Designing a minibinder against antitoxin YezG

The target is antitoxin YezG from Bacillaceae.

Target sequence: MSAQVESYYQQMANLIVDMIPEDWQEVKLYAESRRGYQGIFFYYFSNEKDEWVYYMDIPEKCDVPQEEFDNLNTNLSFCIKDFKNDYEAEFEEPWTGFQLTLSHNGNFNVHFNYDENSLDPMLTEVAWAYEQLGLVPSEDSFNKTLLDEYLEEKEKGKRYPFLEPVKEE

Starting binder sequence: NDDDFDREFLLNFARSMIDILEELLDELKSSGDESEKAEEAKEYLKILNEILDIIEENDDDDDEIVYKSIQLNIIHRKIRKLMR

Structure prediction before any mutation:
């Protein structure tokens, strides 16, 4: 592994750990880059809450000042942008996205995607959270409508490799 | 280097989010709901219009557009939380 890539892994892990002010078992992060659009989000499994927590809920659920969270989130966004730019400068086949898993014991795994994400950006997170975490939005919510749209396409045989769980076997 | 940068893609994405928020606000107003949700939607609309203006009107300030693209993702995640 390149020293540059390893350095970015350490920076991302440090930022993620700093953003989560409670004990957790696992973090799952999705990142993508398409034509200057950046898509980034993560969930973590809270030991105390015994559930997956959406990272944008941290200020409210963990009583973290919004400005402090926003600063860390912005730093994470720039870190991943810099990672993409430096990766493109070093390697012929740049990634188009990645999935990151960080375990409480410090195990760190990154799986890169090289195909462009063809799924509508508005559907991507809802679809990913369903496929990776089994999360289903509230029955009468707008997000449930987005999931239903994705599931209809999936039943027709449409595949989105960037949403599929990374196999560890 | 940001030769992968596509202003039209970013503008279309921002406009798509604006459309969604305007539709939400119409629905909330029709039901007479002046909740915290409506206030958040109005705040996000203001931010999106500011981002859109900067992306449309910036000639070659690539650093500013990179910053606005990062803000677009952040606001997107706030909207997804709001629409939950």
């Amino acid at each position: 592994m390149s020293a540059q890539v390893e350095s970015y892994y350490q920076q991302m892990a440090n930022l993620i750990v700093d953003m989560i002010p409670e004990d957790w078992q696992e973090v799952k992060l999705y990142a993508e880059s398409r034509r200057g659009y950046q898509g980034i989000f993560f969930y973590y499994f809270s030991n105390e809450k015994d559930e997956w927590v959406y990272y944008m809920d941290i200020p409210e659920k963990c009583d973290v000042p919004q400005e402090e969270f926003d600063n860390l989130n912005t730093n994470l966004s720039f870190c991943i942008k810099d990672f993409k730019n430096d990766y493109e400068a070093e390697f012929e086949e740049p990634w188009t996205g990645f999935q990151l898993t960080l375990s409480h014991n410090g195990n760190f795994n990154v799986h890169f995607n090289y195909d462009e994400n063809s799924l509508d950006p508005m559907l991507t997170e809802v679809a990913w959270a369903y496929e990776q975490l089994g999360l289903v939005p509230s029955e009468d919510s707008f997000n449930k409508t987005l999931l239903d749209e994705y599931l209809e396409e999936k039943e027709k045989g449409k595949r989105y490799p960037f949403l599929e769980p990374v196999k560890e076997e | 280097n940001d030769d992968d940068f596509d202003r039209e893609f970013l503008l279309n994405f921002a406009r798509s989010m604006i459309d969604i928020l305007e539709e939400l606000l119409d629905e909330l107003k029709s039901s007479g709901d002046e909740s915290e949700k409506a206030e958040e939607a109005k705040e996000y609309l203001k931010i999106l219009n500011e981002i859109l203006d900067i992306i449309e009107e910036n000639d070659d300030d690539d650093d500013e557009i990179v910053y606005k693209s990062i803000q677009l993702n952040i606001i997107h995640r706030k909207i997804r939380k709001l629409m939950r």

All structures and binding changes described here are computational predictions, not experimental observations.

1. The first candidate carries D6L and S69N. Binder D6, in the opening loop, makes a backbone hydrogen bond with target R35, while S69, in helix 3, grazes target G36. Predicted binding is weaker, so the starting sequence remains the working design. L6 and N69 both reach target Y37, but the R35 bond disappears, as does one from binder N73 to the target's I40 backbone. These losses may outweigh the new packing.

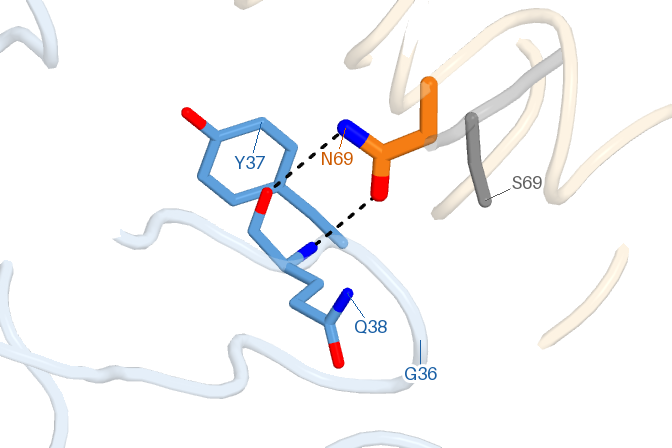
S69N beside target G36, Y37 and Q38, with the old side chain gray, the new one orange and the target's residues blue. Throughout, dashed lines are the polar contacts of just the one model drawn; the text counts only contacts that most of the models share.

2. Next come F9L and N73D. F9, in helix 1, rests against target R34, R35 and Y37, and binder N73 lies along the target strand from Q38 to I40. Predicted binding is essentially unchanged, and neither replacement is kept. L9 makes only light contact, while the similarly shaped D73 preserves the hydrogen bond to the I40 backbone, which may explain its tolerance.

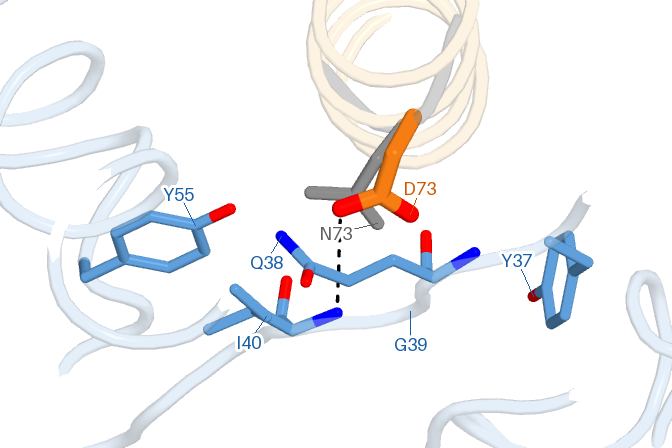
N73D with target Y37, Q38, G39, I40 and Y55.

3. F9W enlarges the ring against target R34, R35 and Y37, and I79F replaces a helix 3 residue with no steady target contact. The pair is predicted to improve binding and enters the working design. W9 extends to target P121, and F79 settles against target M122 and F142. Both rings plausibly bury more nonpolar surface, though their contributions cannot be separated.

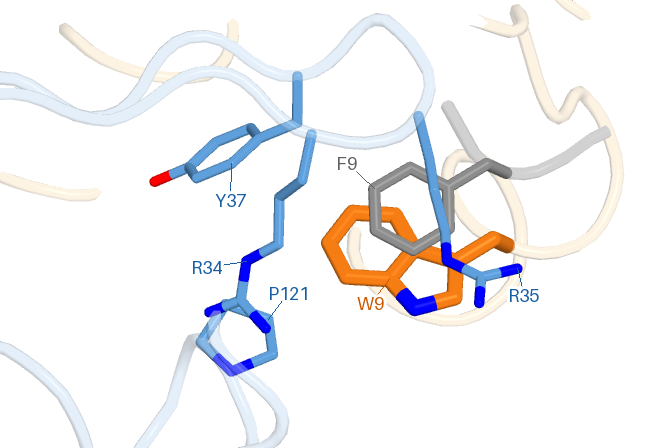
F9W with target R34, R35, Y37 and P121.

4. This candidate combines D3E, V66A and R84L. Binder D3 sits near the like-charged target E88, V66 touches target K81, and the terminal R84 forms a salt bridge with target D57. The predicted effect is negative, and the candidate is dropped. E3 has no steady partner, A66 scarcely reaches the lysine, and L84 cannot pair with D57. Lost packing and lost charge pairing could both contribute.

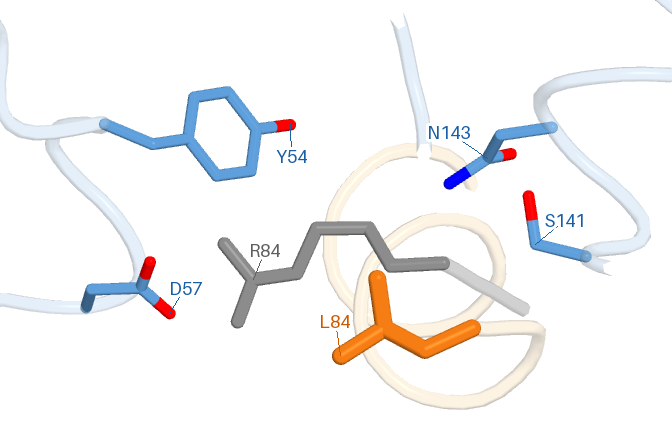
R84L with target Y54, D57, S141 and N143.

5. S69Q, R77Y and F79N all alter helix 3. S69 brushes target G36 and Q38, and F79 covers target M122 and F142. R77 hydrogen-bonds to target Y37 and the I40 backbone and pairs with E125. Predicted binding is much weaker, so none is retained. The binder shifts: Q69 meets Y37 and Q38, Y77 turns toward target D57, and N79 loses contact. Giving up both the I40 bond and the nonpolar packing is a likely cause.

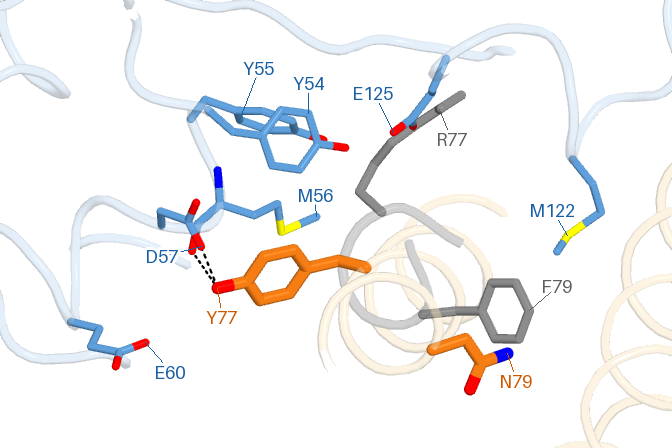
R77Y and F79N with target Y54, Y55, M56, D57, M122 and E125.

6. D4E, D6E and R84F change both ends of the binder. D4 grazes target R35 and G36, D6 holds R35 through a backbone hydrogen bond and a salt bridge, and R84 pairs with target D57. Predicted binding is sharply reduced, and the working design stands. E4 loses contact, E6 merely rests on R35, and F84 skims target S141 and N143. Glutamate keeps the charge, but its extra length may spoil the geometry at R35.

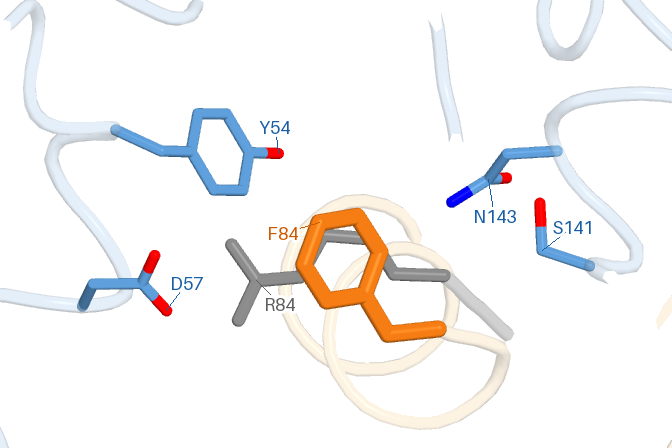
R84F with target Y54, D57, S141 and N143.

7. The replacements are F79Y, K81R and M83F. Binder F79 and M83 both touch target F142, while binder K81 bonds to the target's M56 backbone and pairs with D57 and E60. Together they are predicted to impair binding and are discarded. F83 still meets F142, but Y79 does not, and R81 loses the salt bridges. Positive charge alone seems insufficient at position 81.

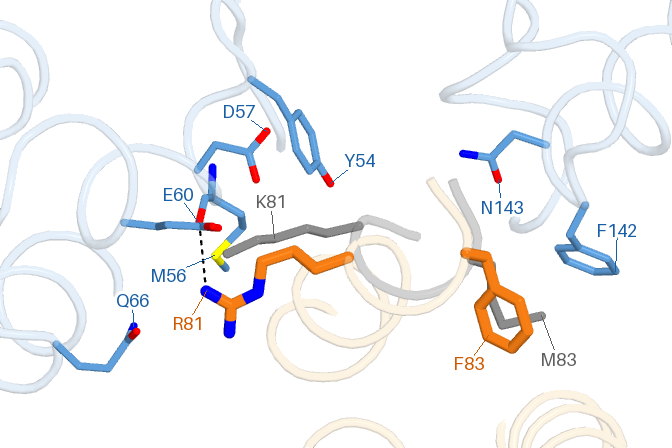
K81R and M83F with target M56, D57, E60, Q66 and F142.

8. D2A removes a side chain touching target T96, and R84Q neutralizes the partner of target D57. Predicted binding stays about level, and the working design is unaltered. A2 has no steady contact, and Q84 lies lightly against target S141 and N143. The terminal salt bridge therefore looks dispensable, at least with a polar substitute.

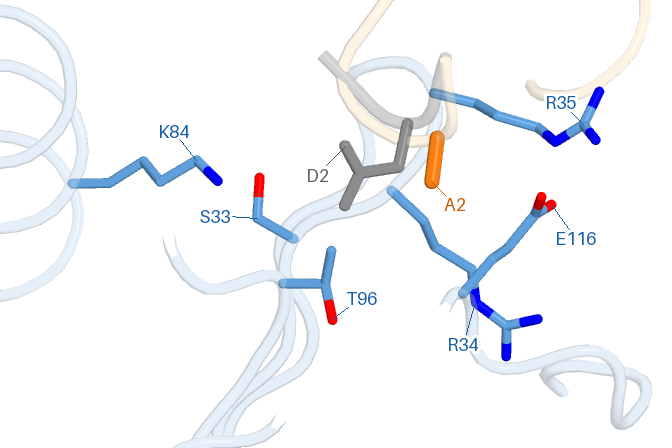
D2A with target R34, R35, K84, T96 and E116.

9. L72Q and R84W replace a helix 3 leucine resting on target Y37 and the arginine paired with target D57. The predicted effect is strongly negative, and both are rejected. Q72 barely reaches Y37, W84 lies on target N143, and binder D6 loses its backbone bond to target R35. Since glutamine is tolerated at 84, poorer coverage of Y37 or the bulky ring is a likelier cause than the missing charge.

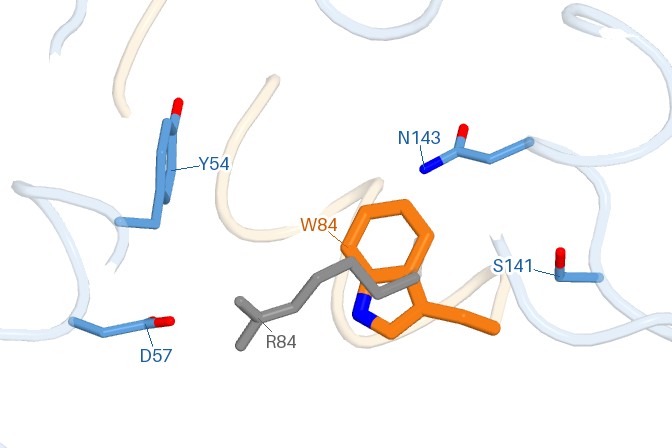
R84W with target Y54, D57, S141 and N143.

10. Here W9I, V66A and K81I are combined. W9 spans target R34, R35, Y37 and P121, V66 touches the target's K81, and the binder's own K81 pairs with target D57 and E60. Predicted binding is reduced, so the candidate is set aside. A66 keeps its contact, but I9 only skims the surface. I81 reaches target Y54 and M56, packing that probably cannot make up for the lost salt bridges.

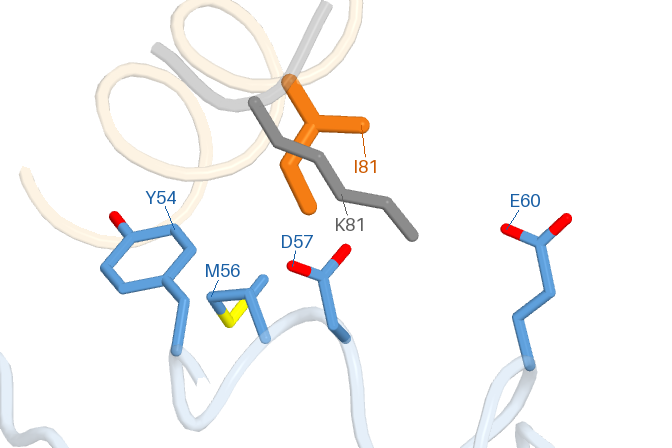
K81I with target Y54, M56, D57 and E60.

11. N1Q changes a residue with no steady contact, W9Q removes the ring against target Y37 and P121, and I70L alters a side chain on target S77 and F78. This set is predicted to impair binding severely and is not kept. Q1 stays free and L70 touches target Q38, F78 and K81, but Q9 finds no partner and binder D6 loses its bonds to target R35. Those bonds also vanish with isoleucine at 9, suggesting that tryptophan helps position the opening loop.

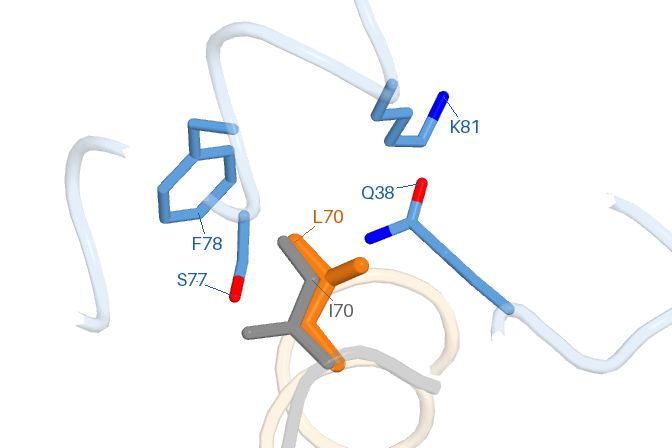
I70L with target Q38, S77, F78 and K81.

12. The candidate carries I20M, S69A and L72K. I20, in helix 1, contacts target M122 and F142, S69 grazes target G36 and Q38, and L72 leans on target Y37. Predicted binding is far weaker, and the working design stays. No reliable binding arrangement emerges, so contacts cannot explain the result. A charge in place of the leucine beside Y37 is one possible cause.

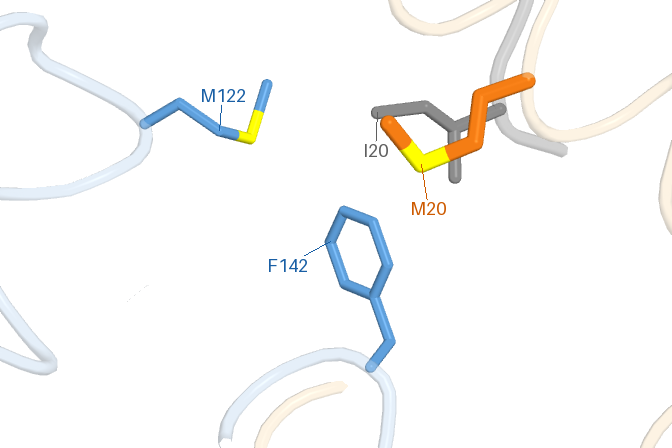
I20M with target M122 and F142, the variant superimposed on the earlier design's pose.

13. D2Q, F13Y and K78N come next. D2 touches target T96, F13 lies against target Y37, P121 and M122, and K78 rests on target M56. Predicted binding is greatly reduced, and none is adopted. Q2 loses contact, but Y13 keeps its packing and adds a hydrogen bond to Y37, and N78 still meets M56. Binder D6 loses its backbone bond to target R35 and L72 leaves Y37, yet the contacts do not clearly explain so large a drop.

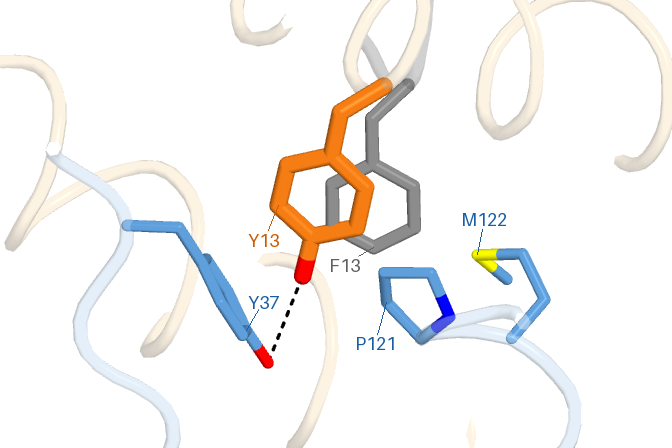
F13Y with target Y37, P121 and M122.

14. I20L alters the side chain on target M122 and F142, while R77H replaces the arginine bonded to target Y37, I40 and E125. The predicted effect is negative, so both are left behind. L20 keeps the same partners. H77 retains the I40 bond and hydrogen-bonds to target Y54 and E125, without a salt bridge. Its rigid ring may fit this site less comfortably.

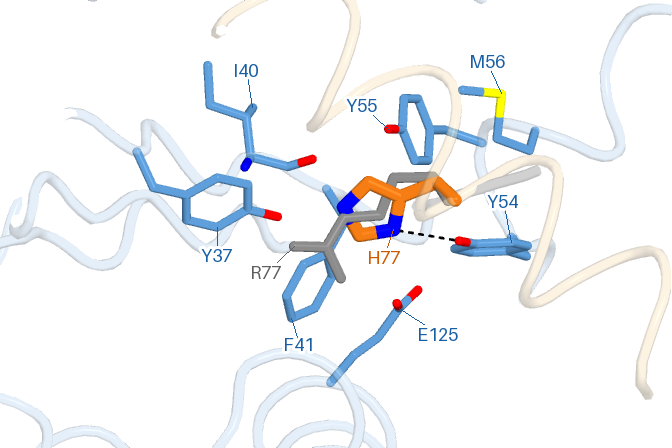
R77H with target Y37, I40, F41, Y54, Y55 and E125.

15. R77W and M83F put aromatic rings in place of that same arginine and the methionine on target F142. Predicted binding is much weaker, and the pair is dropped. F83 keeps its partner, and W77 still bonds to the target's I40 backbone but only packs against E125. Binder L72 and N73 lose packing on target Y37 and I40, respectively, suggesting that the large ring disturbs its neighbours.

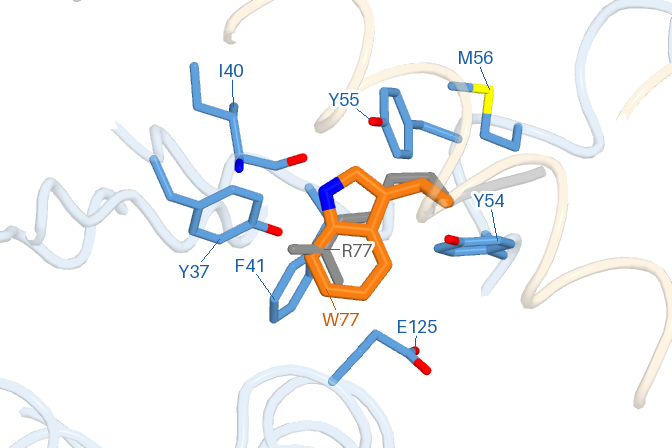
R77W with target Y37, I40, F41, M56 and E125.

16. S69V, R77N and R80M lie along helix 3. S69 brushes target G36 and Q38, R77 bonds to target Y37, I40 and E125, and R80 contacts target M122, V126 and N143. Predicted binding is improved, and all three join the working design. V69 packs against Y37, and M80 against M122 and E125. N77 keeps the I40 bond and hydrogen-bonds to target Y54 and Y55. The E125 salt bridge is apparently not essential, and compact polar bonding with added nonpolar packing may explain the gain, though no replacement is tested alone.

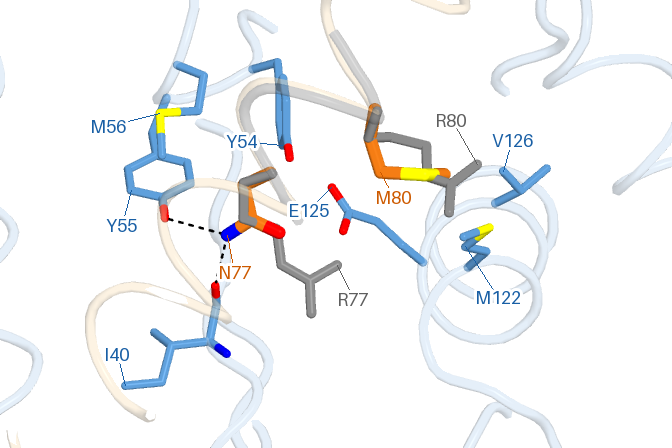
R77N and R80M with target I40, Y54, Y55, M56, M122 and E125.

17. F13L shrinks the side chain against target Y37, P121 and M122, and E36K reverses a charge in helix 2 that has no steady target contact. Predicted binding is about the same, and neither is carried forward. K36 likewise has no partner. L13 loses M122 but keeps Y37 and P121, which may be enough.

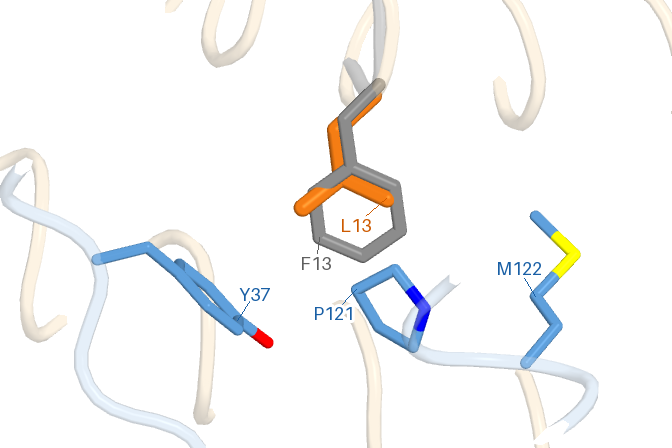
F13L with target Y37, P121 and M122.

The best design overall is candidate 16, carrying F9W, S69V, R77N, I79F and R80M. Its interface is modelled with confidence, and its predicted binding is far stronger than that of the starting binder.

Final binder sequence: NDDDFDREWLLNFARSMIDILEELLDELKSSGDESEKAEEAKEYLKILNEILDIIEENDDDDDEIVYKVIQLNIIHNKFMKLMR

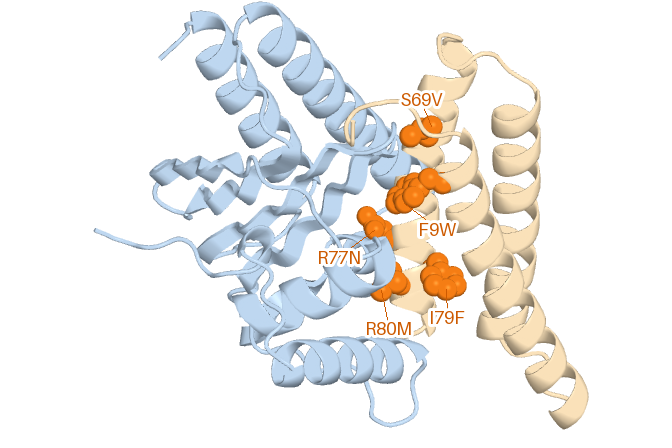
The final complex, with the target pale blue, the binder pale orange and side chains that differ from the start shown as orange spheres.

The predictions favor nonpolar coverage of two neighbouring target patches. Around target Y37 and P121, they favor tryptophan at binder position 9, phenylalanine or leucine at 13, valine at 69 and leucine at 72. Around target M122 and F142, the favored set is binder I20, F79, M80 and M83.

Polar contacts call for the right shape as well as the right charge. The predictions favor aspartate at binder position 6 for target R35, asparagine or aspartate at 73 and asparagine at 77 for the target's I40 backbone, and lysine at 81 for target D57 and E60. They disfavor rings at 77, hydrophobic residues at 84, and polar replacements at 9, 72 and 79. Because every candidate combines replacements, each single-position preference remains an inference.